# Side-chain edits in a nanobody designed against MecI

The target is the methicillin resistance regulatory protein MecI: MKLSKTEEQLMQHLWKLEKAFMKDILEQYDEPKPATTTIATLLKRMNDKGYISYATFGKSREYFPLIKKADYFSKHLNGLIKNFFNDSASQFASFFTKETNLTDAELQELKKVIDQQLKDNNK

The starting nanobody, numbered sequentially along its chain, is: EVQLVESGGGVVQPGGSLRLSCVASRIDVSLNAMAWYRQTPGNQRDWLATIASDGRLGYADSVKGRFTVSRDNAKNTVYLQMNSLRPEDTALYYCRDLYDDYWGQGTLVTVSS

A model of the two together, with the target as the first chain:
Amino acid sequence: MKLSKTEEQLMQHLWKLEKAFMKDILEQYDEPKPATTTIATLLKRMNDKGYISYATFGKSREYFPLIKKADYFSKHLNGLIKNFFNDSASQFASFFTKETNLTDAELQELKKVIDQQLKDNNK
Amino acid sequence: EVQLVESGGGVVQPGGSLRLSCVASRIDVSLNAMAWYRQTPGNQRDWLATIASDGRLGYADSVKGRFTVSRDNAKNTVYLQMNSLRPEDTALYYCRDLYDDYWGQGTLVTVSS
């Protein structure tokens, strides 16, 4: 029951918008935009999977996610860390930084993210 | 490991009501999106309802207005209140953590006169 790649792309837009009408969703796509019927089909499938819902305003539907982005992705990541990295975030981080060929710039950005998180935890 | 135990199924006449329960262990129902599904023989499980971690609710069109999902965080339990039951609601009902593939054992609901 996982989202397909095209469904995940749409879900990324919906997570950013938090709630959205069809026109708001379409505005998130670059040109050429997908057909309205394509987006409607994806929304139907995602709704049938229970990942989104909607509220009705007249003839329009305002869609919203039922699952948080962080929770959707962190569950799979945590399973991977548990099963293959001895439930150790540091072992995963060592593997990730060594095996993904990160540039120095990308490593510096990662360091900034970590430093910001530590700063936020102290507030 | 996560365990989900559904109960409350039974035989009920058309138009009747049932309340299903899903008791969870090793997962906090208040922090996860929890969902109900049902399955008839030879078919895939159909999504029915979700209660999101932030409390927002979603329902399949086939049950909207008749079914209500809720939770009791103190009992770590999710409920499905089913009203105005129809013969086509006859199925095995499952509770699930929407974030992962944890399934309950299922509880059978039969709607028959």
């Amino acid at each position: 029951m996982k989202l397909s790649k095209t469904e995940e792309q749409l879900m990324q837009h919906l997570w950013k918008l938090e709630k959205a009408f069809m026109k708001d969703i379409l505005e998130q796509y670059d040109e050429p935009k997908p057909a309205t019927t394509t987006i409607a089909t994806l929304l139907k499938r995602m709704n049938d999977k229970g990942y989104i819902s909607y509220a009705t305003f007249g003839k329009s539907r305002e869609y919203f996610p039922l699952i948080k982005k962080a929770d959707y992705f962190s569950k799979h990541l945590n399973g991977l860390i548990k099963n293959f990295f001895n439930d150790s975030a540091s072992q995963f981080a060592s593997f990730f930084t060594k095996e993904t060929n990160l540039t120095d710039a990308e490593l510096q950005e990662l360091k900034k993210v970590i430093d910001q998180q530590l700063k936020d935890n102290n507030k | 490991e996560v365990q989900l135990v559904e109960s409350g199924g039974g035989v009920v006449q058309p138009g009747g009501s049932l309340r299903l329960s899903c008791v969870a262990s090793r997962i906090d129902v208040s922090l996860n999106a929890m969902a109900w599904y049902r399955q008839t023989p030879g078919n895939q499980r159909d999504w029915l309802a979700t209660i999101a971690s932030d409390g927002r609710l979603g329902y399949a069109d086939s049950v909207k207005g008749r079914f209500t999902v809720s939770r009791d965080n103190a009992k770590n339990t999710v409920y499905l209140q089913m009203n105005s039951l129809r013969p086509e609601d006859t199925a095995l009902y499952y509770c699930r953590d929407l974030y992962d593939d944890y399934w309950g054992q299922g509880t059978l609901v039969t709607v028959s006169s």

All structures and outcomes come from computational prediction, and none has been measured.

Round 1. The L98W form of the binder, edited in CDR3, is predicted to grip the target far more tightly. Leucine only grazes the target's K49, G50 and I67, whereas tryptophan packs against Y51, I67, D71, Y72 and K75 and adds a backbone hydrogen bond to K75. The broad ring probably fills space between a target loop and helix, outweighing the salt bridges to K75 lost by binder D97 and D100. L98W is carried forward.

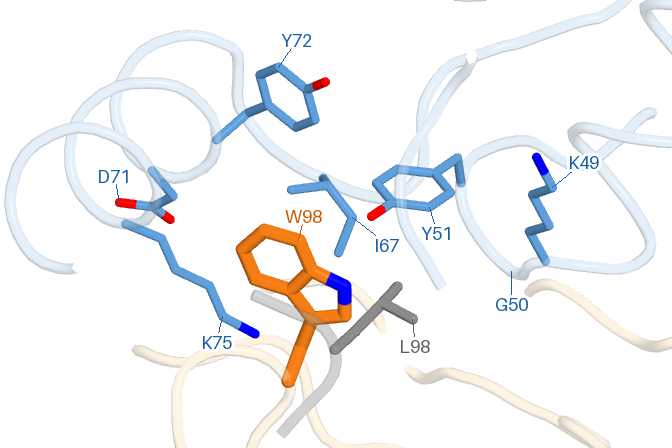
L98W beside target Y51, I67, D71, Y72 and K75, with the old side chain gray, the new one orange and target residues blue. Here and below, any dashes link polar atoms that lie close in one sampled model; the text follows the consensus of the predictions, so the two can differ.

Round 2. One would expect the CDR2 variant with T50I and R56M to bind far more weakly than the best design so far. Before the edits, T50 rests on target L66 and R56 on target F64. Afterwards no reliable pose emerges, so neither the cause nor the edit responsible can be identified. Both are dropped.

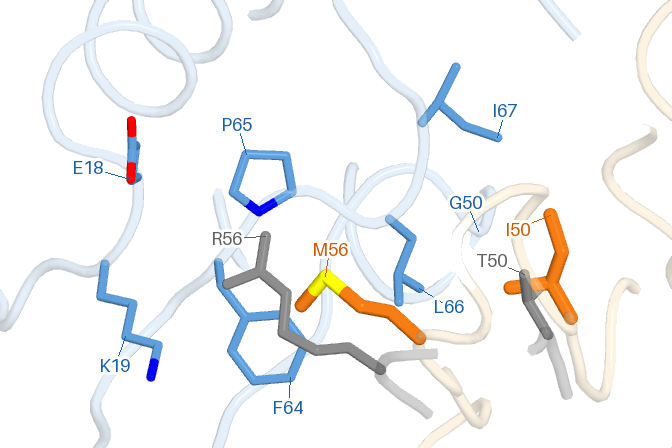
T50I and R56M near target F64, P65 and L66.

Round 3. With Y99S in CDR3, the predicted grip stays about the same. Tyrosine lies against target S74 and K75 and hydrogen-bonds to S74 and N78, while serine only brushes K75. The tyrosine's contacts apparently add little, but it stays.

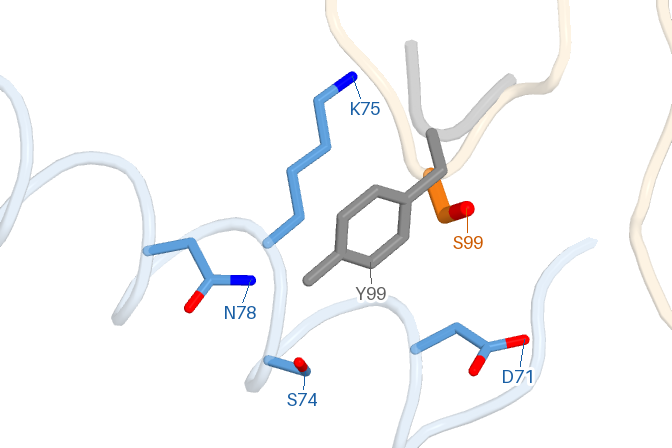
Y99S with target D71, S74, K75 and N78.

Round 4. The S53G form, edited in CDR2, is modelled to hold the target about as tightly as the best design so far. Serine makes only marginal contact with target K68 and glycine makes no steady contact, so there seems little to lose. The edit is not kept.

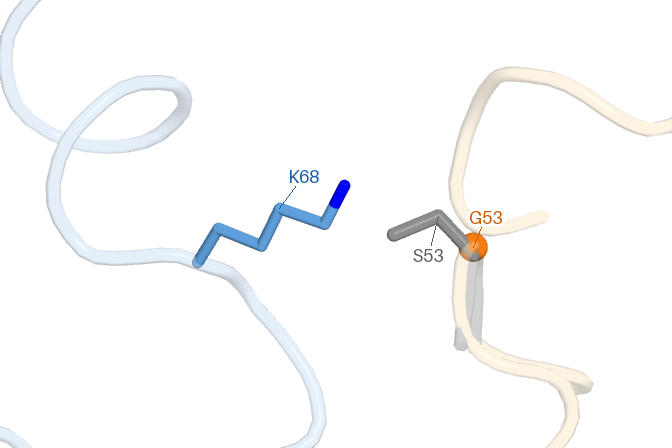
S53G beside target K68.

Round 5. The CDR3 variant D101Q is expected to bind more weakly. Aspartate forms a salt bridge with target K75, whereas neutral glutamine has no lasting contact. Binder N32 and D97 now engage K75, but W98 loses its backbone hydrogen bond to it. Removing the charge may unsettle the loop around this lysine, and D101 is retained.

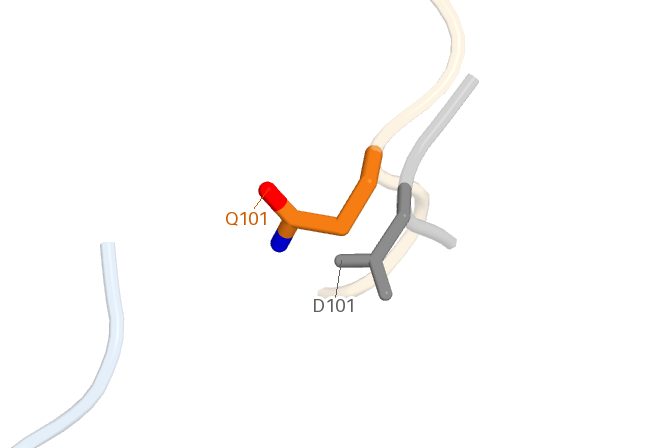
D101Q, with the old binder laid onto the new pose.

Round 6. Once R96Y and D100G are made in CDR3, the binder is predicted to grip more tightly than the best design so far. R96 places a positive charge near target K75, and tyrosine replaces that repulsion with a hydrogen bond. Position 100 has no steady contact before or after. Relief of the repulsion is a plausible explanation, although neither edit is tested alone. Both are carried forward alongside L98W.

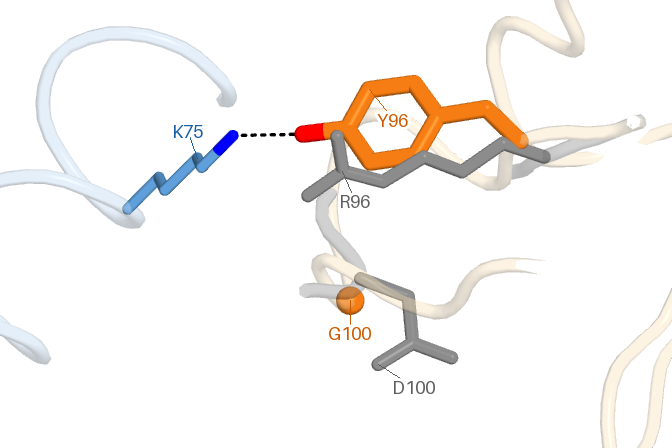
R96Y and D100G with target K75.

Round 7. The W98L form, which restores the original residue, has a far looser computed grip. Leucine just reaches target G50 and K75, giving up the ring's packing and the backbone hydrogen bond. Binder K64, in the framework, also loses its hold on target Y54. The edits from round 6 do not appear to make tryptophan dispensable, and it stays.

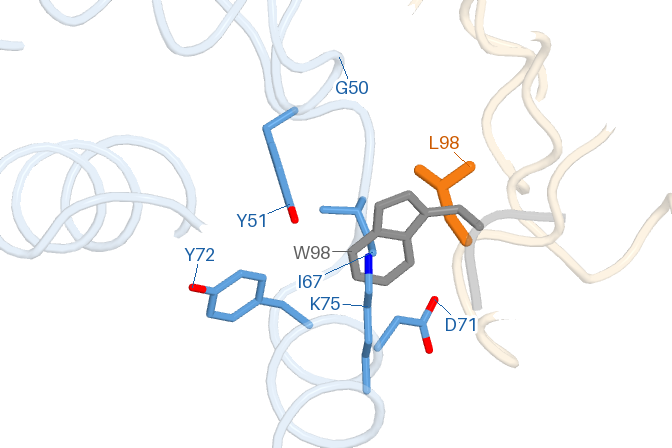
W98L among target Y51, I67, D71, Y72 and K75.

Round 8. One would expect the W98M variant to bind far more weakly than the best design so far. Like leucine, methionine only skims target G50 and K75, and binder K64 again releases target Y54. A flexible hydrophobic chain seems a poor substitute for a wide, flat ring, and the edit is discarded.

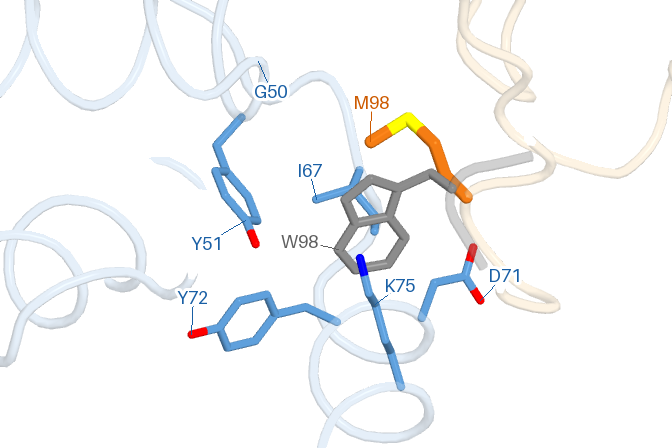
W98M among target Y51, I67, D71, Y72 and K75.

Round 9. After Y99L, the modelled grip is about as tight as before. Leucine preserves the tyrosine's packing on target D71 and K75 but cannot hydrogen-bond to S74 or N78. As with serine, those bonds look expendable. Y99 remains.

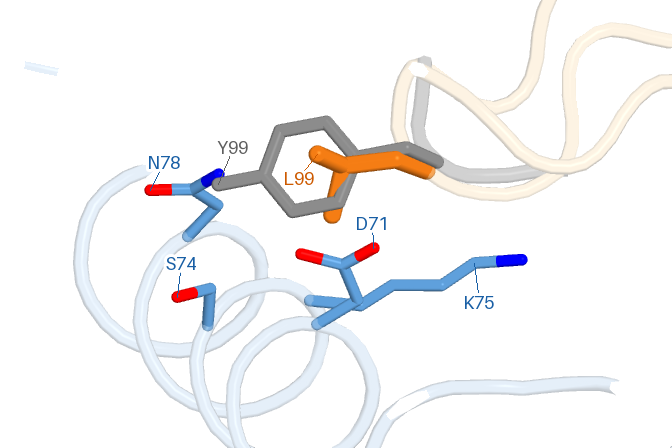
Y99L with target D71, S74, K75 and N78.

Round 10. The S53W form is predicted to grip about as tightly as the best design so far. Where serine barely reaches target K68, tryptophan lies along P65, L66, I67 and K68. The contacts do not explain why this extra packing brings no gain, and the edit is not adopted.

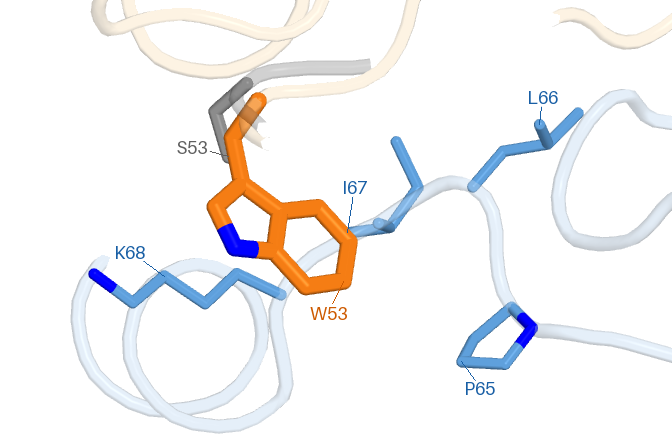
S53W with target P65, L66, I67 and K68.

Round 11. The variant combining L57I in CDR2 with W98I is expected to bind far more weakly. Position 57 goes from light contact with target S53, F64 and L66 to light contact with L66 alone. I98 packs only on target G50 and Y51, and binder Y96 loses its hydrogen bond to K75. Rounds 7 and 8 make the missing tryptophan the likelier cause, though L57I may contribute. Neither edit is kept.

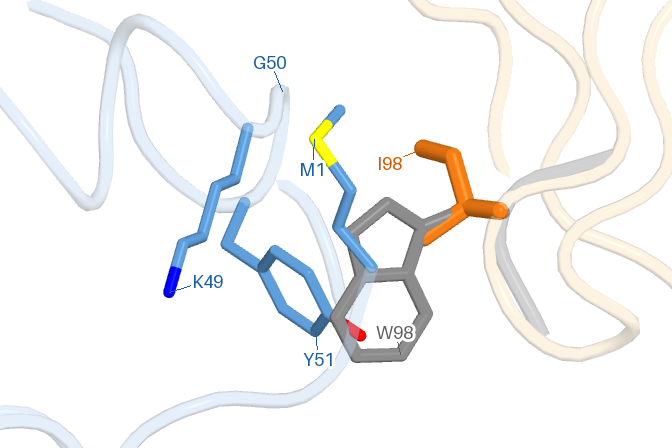
W98I near target K49, G50 and Y51, with the old binder laid onto the new pose.

Round 12. Once Y59D is made in CDR2, the predicted grip is essentially unchanged. Both residues only graze target N47 and S53, which suggests a peripheral position. Binder D61 comes near the like-charged target D48 and binder K64 loses a hydrogen bond to the Y54 backbone, without evident cost. Y59 stays.

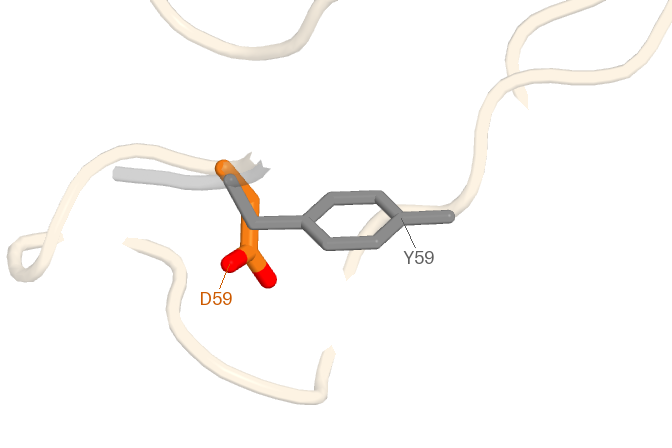
Close-up of Y59D in the binder.

Round 13. The Y99D form is computed to grip less tightly than the best design so far. Aspartate gives up the tyrosine's contacts with target S74, K75 and N78 and sits against the negatively charged D71. Since serine and leucine are tolerated here, charge repulsion is a likelier cause than loss of the ring. The edit is dropped.

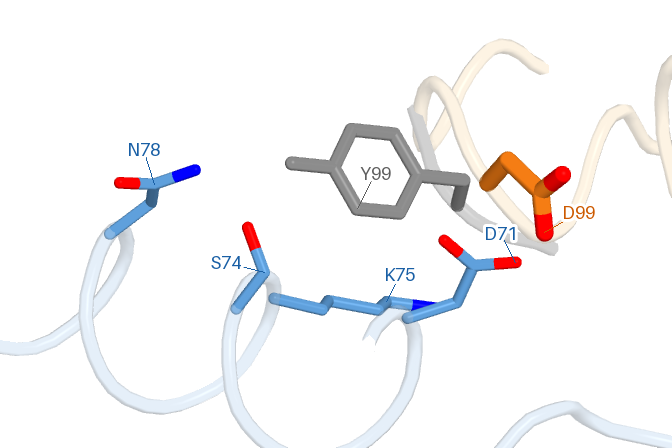
Y99D with target D71, S74, K75 and N78.

Round 14. One would expect the CDR2 variant A52L to bind far more weakly. Leucine packs on target L66 as alanine does, but binder T50, R56 and K64 lose their packing on target L66, F64 and Y54, respectively. The larger side chain probably props the surfaces apart, and A52 is retained.

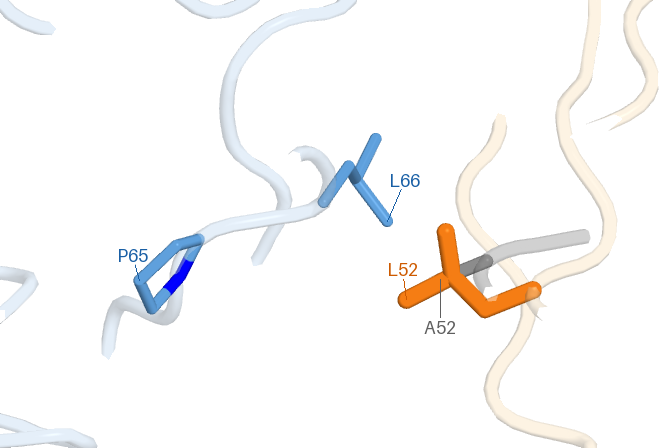
A52L beside target P65 and L66.

Round 15. With Y99F, the binder is predicted to hold the target about as tightly as before. Phenylalanine keeps the packing on target D71, S74 and K75 and loses only the hydrogen bonds to S74 and N78. The hydroxyl again seems unnecessary, and the best design so far is unchanged.

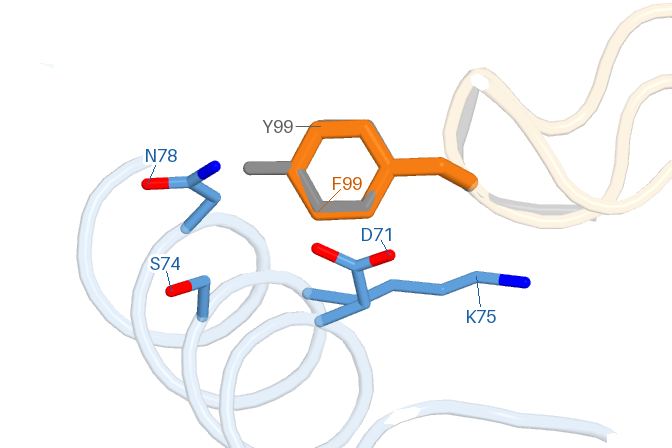
Y99F with target D71, S74, K75 and N78.

Round 16. The W98F form has a looser predicted grip than the best design so far. Phenylalanine still packs on target Y51, I67, Y72 and K75, but loses the D71 contact and the backbone hydrogen bond to K75. The drop is smaller than with leucine or methionine, suggesting that a smaller aromatic ring does part of the job. W98 stays.

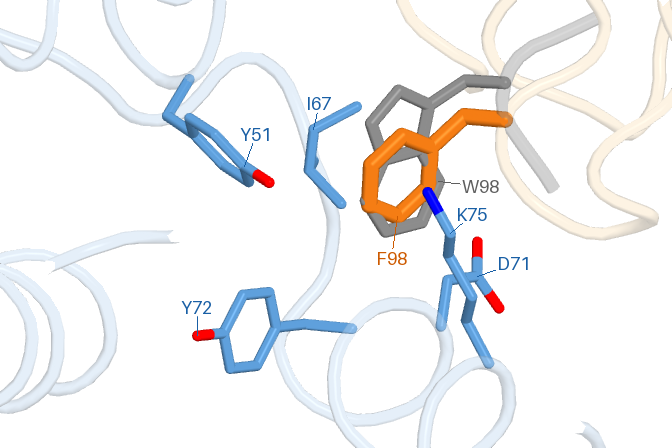
W98F among target Y51, I67, D71, Y72 and K75.

Round 17. The CDR2 variant G58M is expected to bind far more weakly. Glycine lightly touches target S53 and L66, and with methionine no dependable pose is found. There may be no room for a long side chain, or the backbone may need glycine's flexibility, but no contacts are available to decide. The edit is discarded.

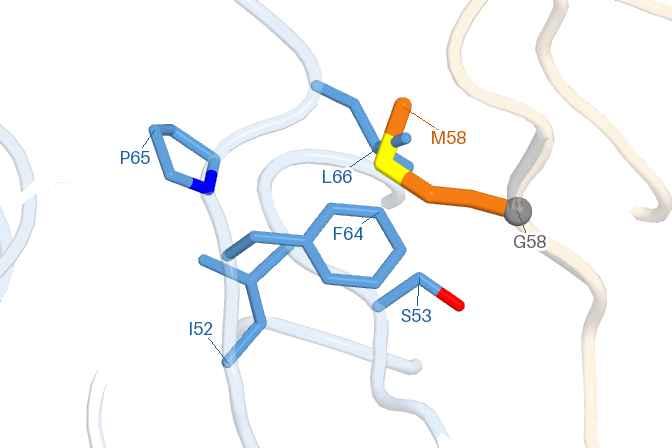
G58M near target S53, F64 and L66, with the variant laid onto the earlier design's pose.

The best design overall carries R96Y, L98W and D100G: EVQLVESGGGVVQPGGSLRLSCVASRIDVSLNAMAWYRQTPGNQRDWLATIASDGRLGYADSVKGRFTVSRDNAKNTVYLQMNSLRPEDTALYYCYDWYGDYWGQGTLVTVSS

It is predicted to bind far more tightly than the starting nanobody, with moderate confidence in the modelled interface.

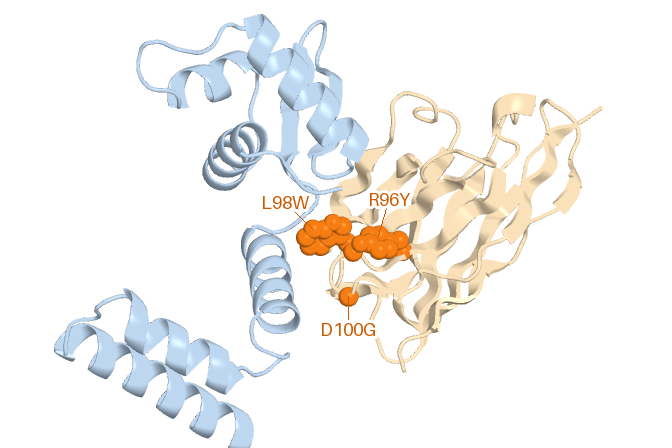
The final complex, with the target pale blue, the binder pale orange and side chains that differ from the start as orange spheres.

Against MecI, the predictions favor above all a large aromatic residue at binder position 98, packed among target Y51, I67, D71, Y72 and K75. Tryptophan does best, phenylalanine is a partial substitute, and the nonaromatic residues tried fare poorly. Around target K75, they favor keeping the acidic D101 and pairing a neutral hydrogen-bonding tyrosine at 96 with glycine at 100. Position 99 accepts varied neutral residues, but a negative charge there, beside target D71, is best avoided.

At target F64 and L66, the predictions favor a small A52 and G58, with no added bulk, and keeping the T50 and R56 pair. Binder positions 53 and 59 tolerate the edits tried but gain nothing from them. The framework completes the modelled interface, with W47 on target N47, G50 and L66, D61 paired with target K44, and K64 on target Y54, though no edit tests these residues directly.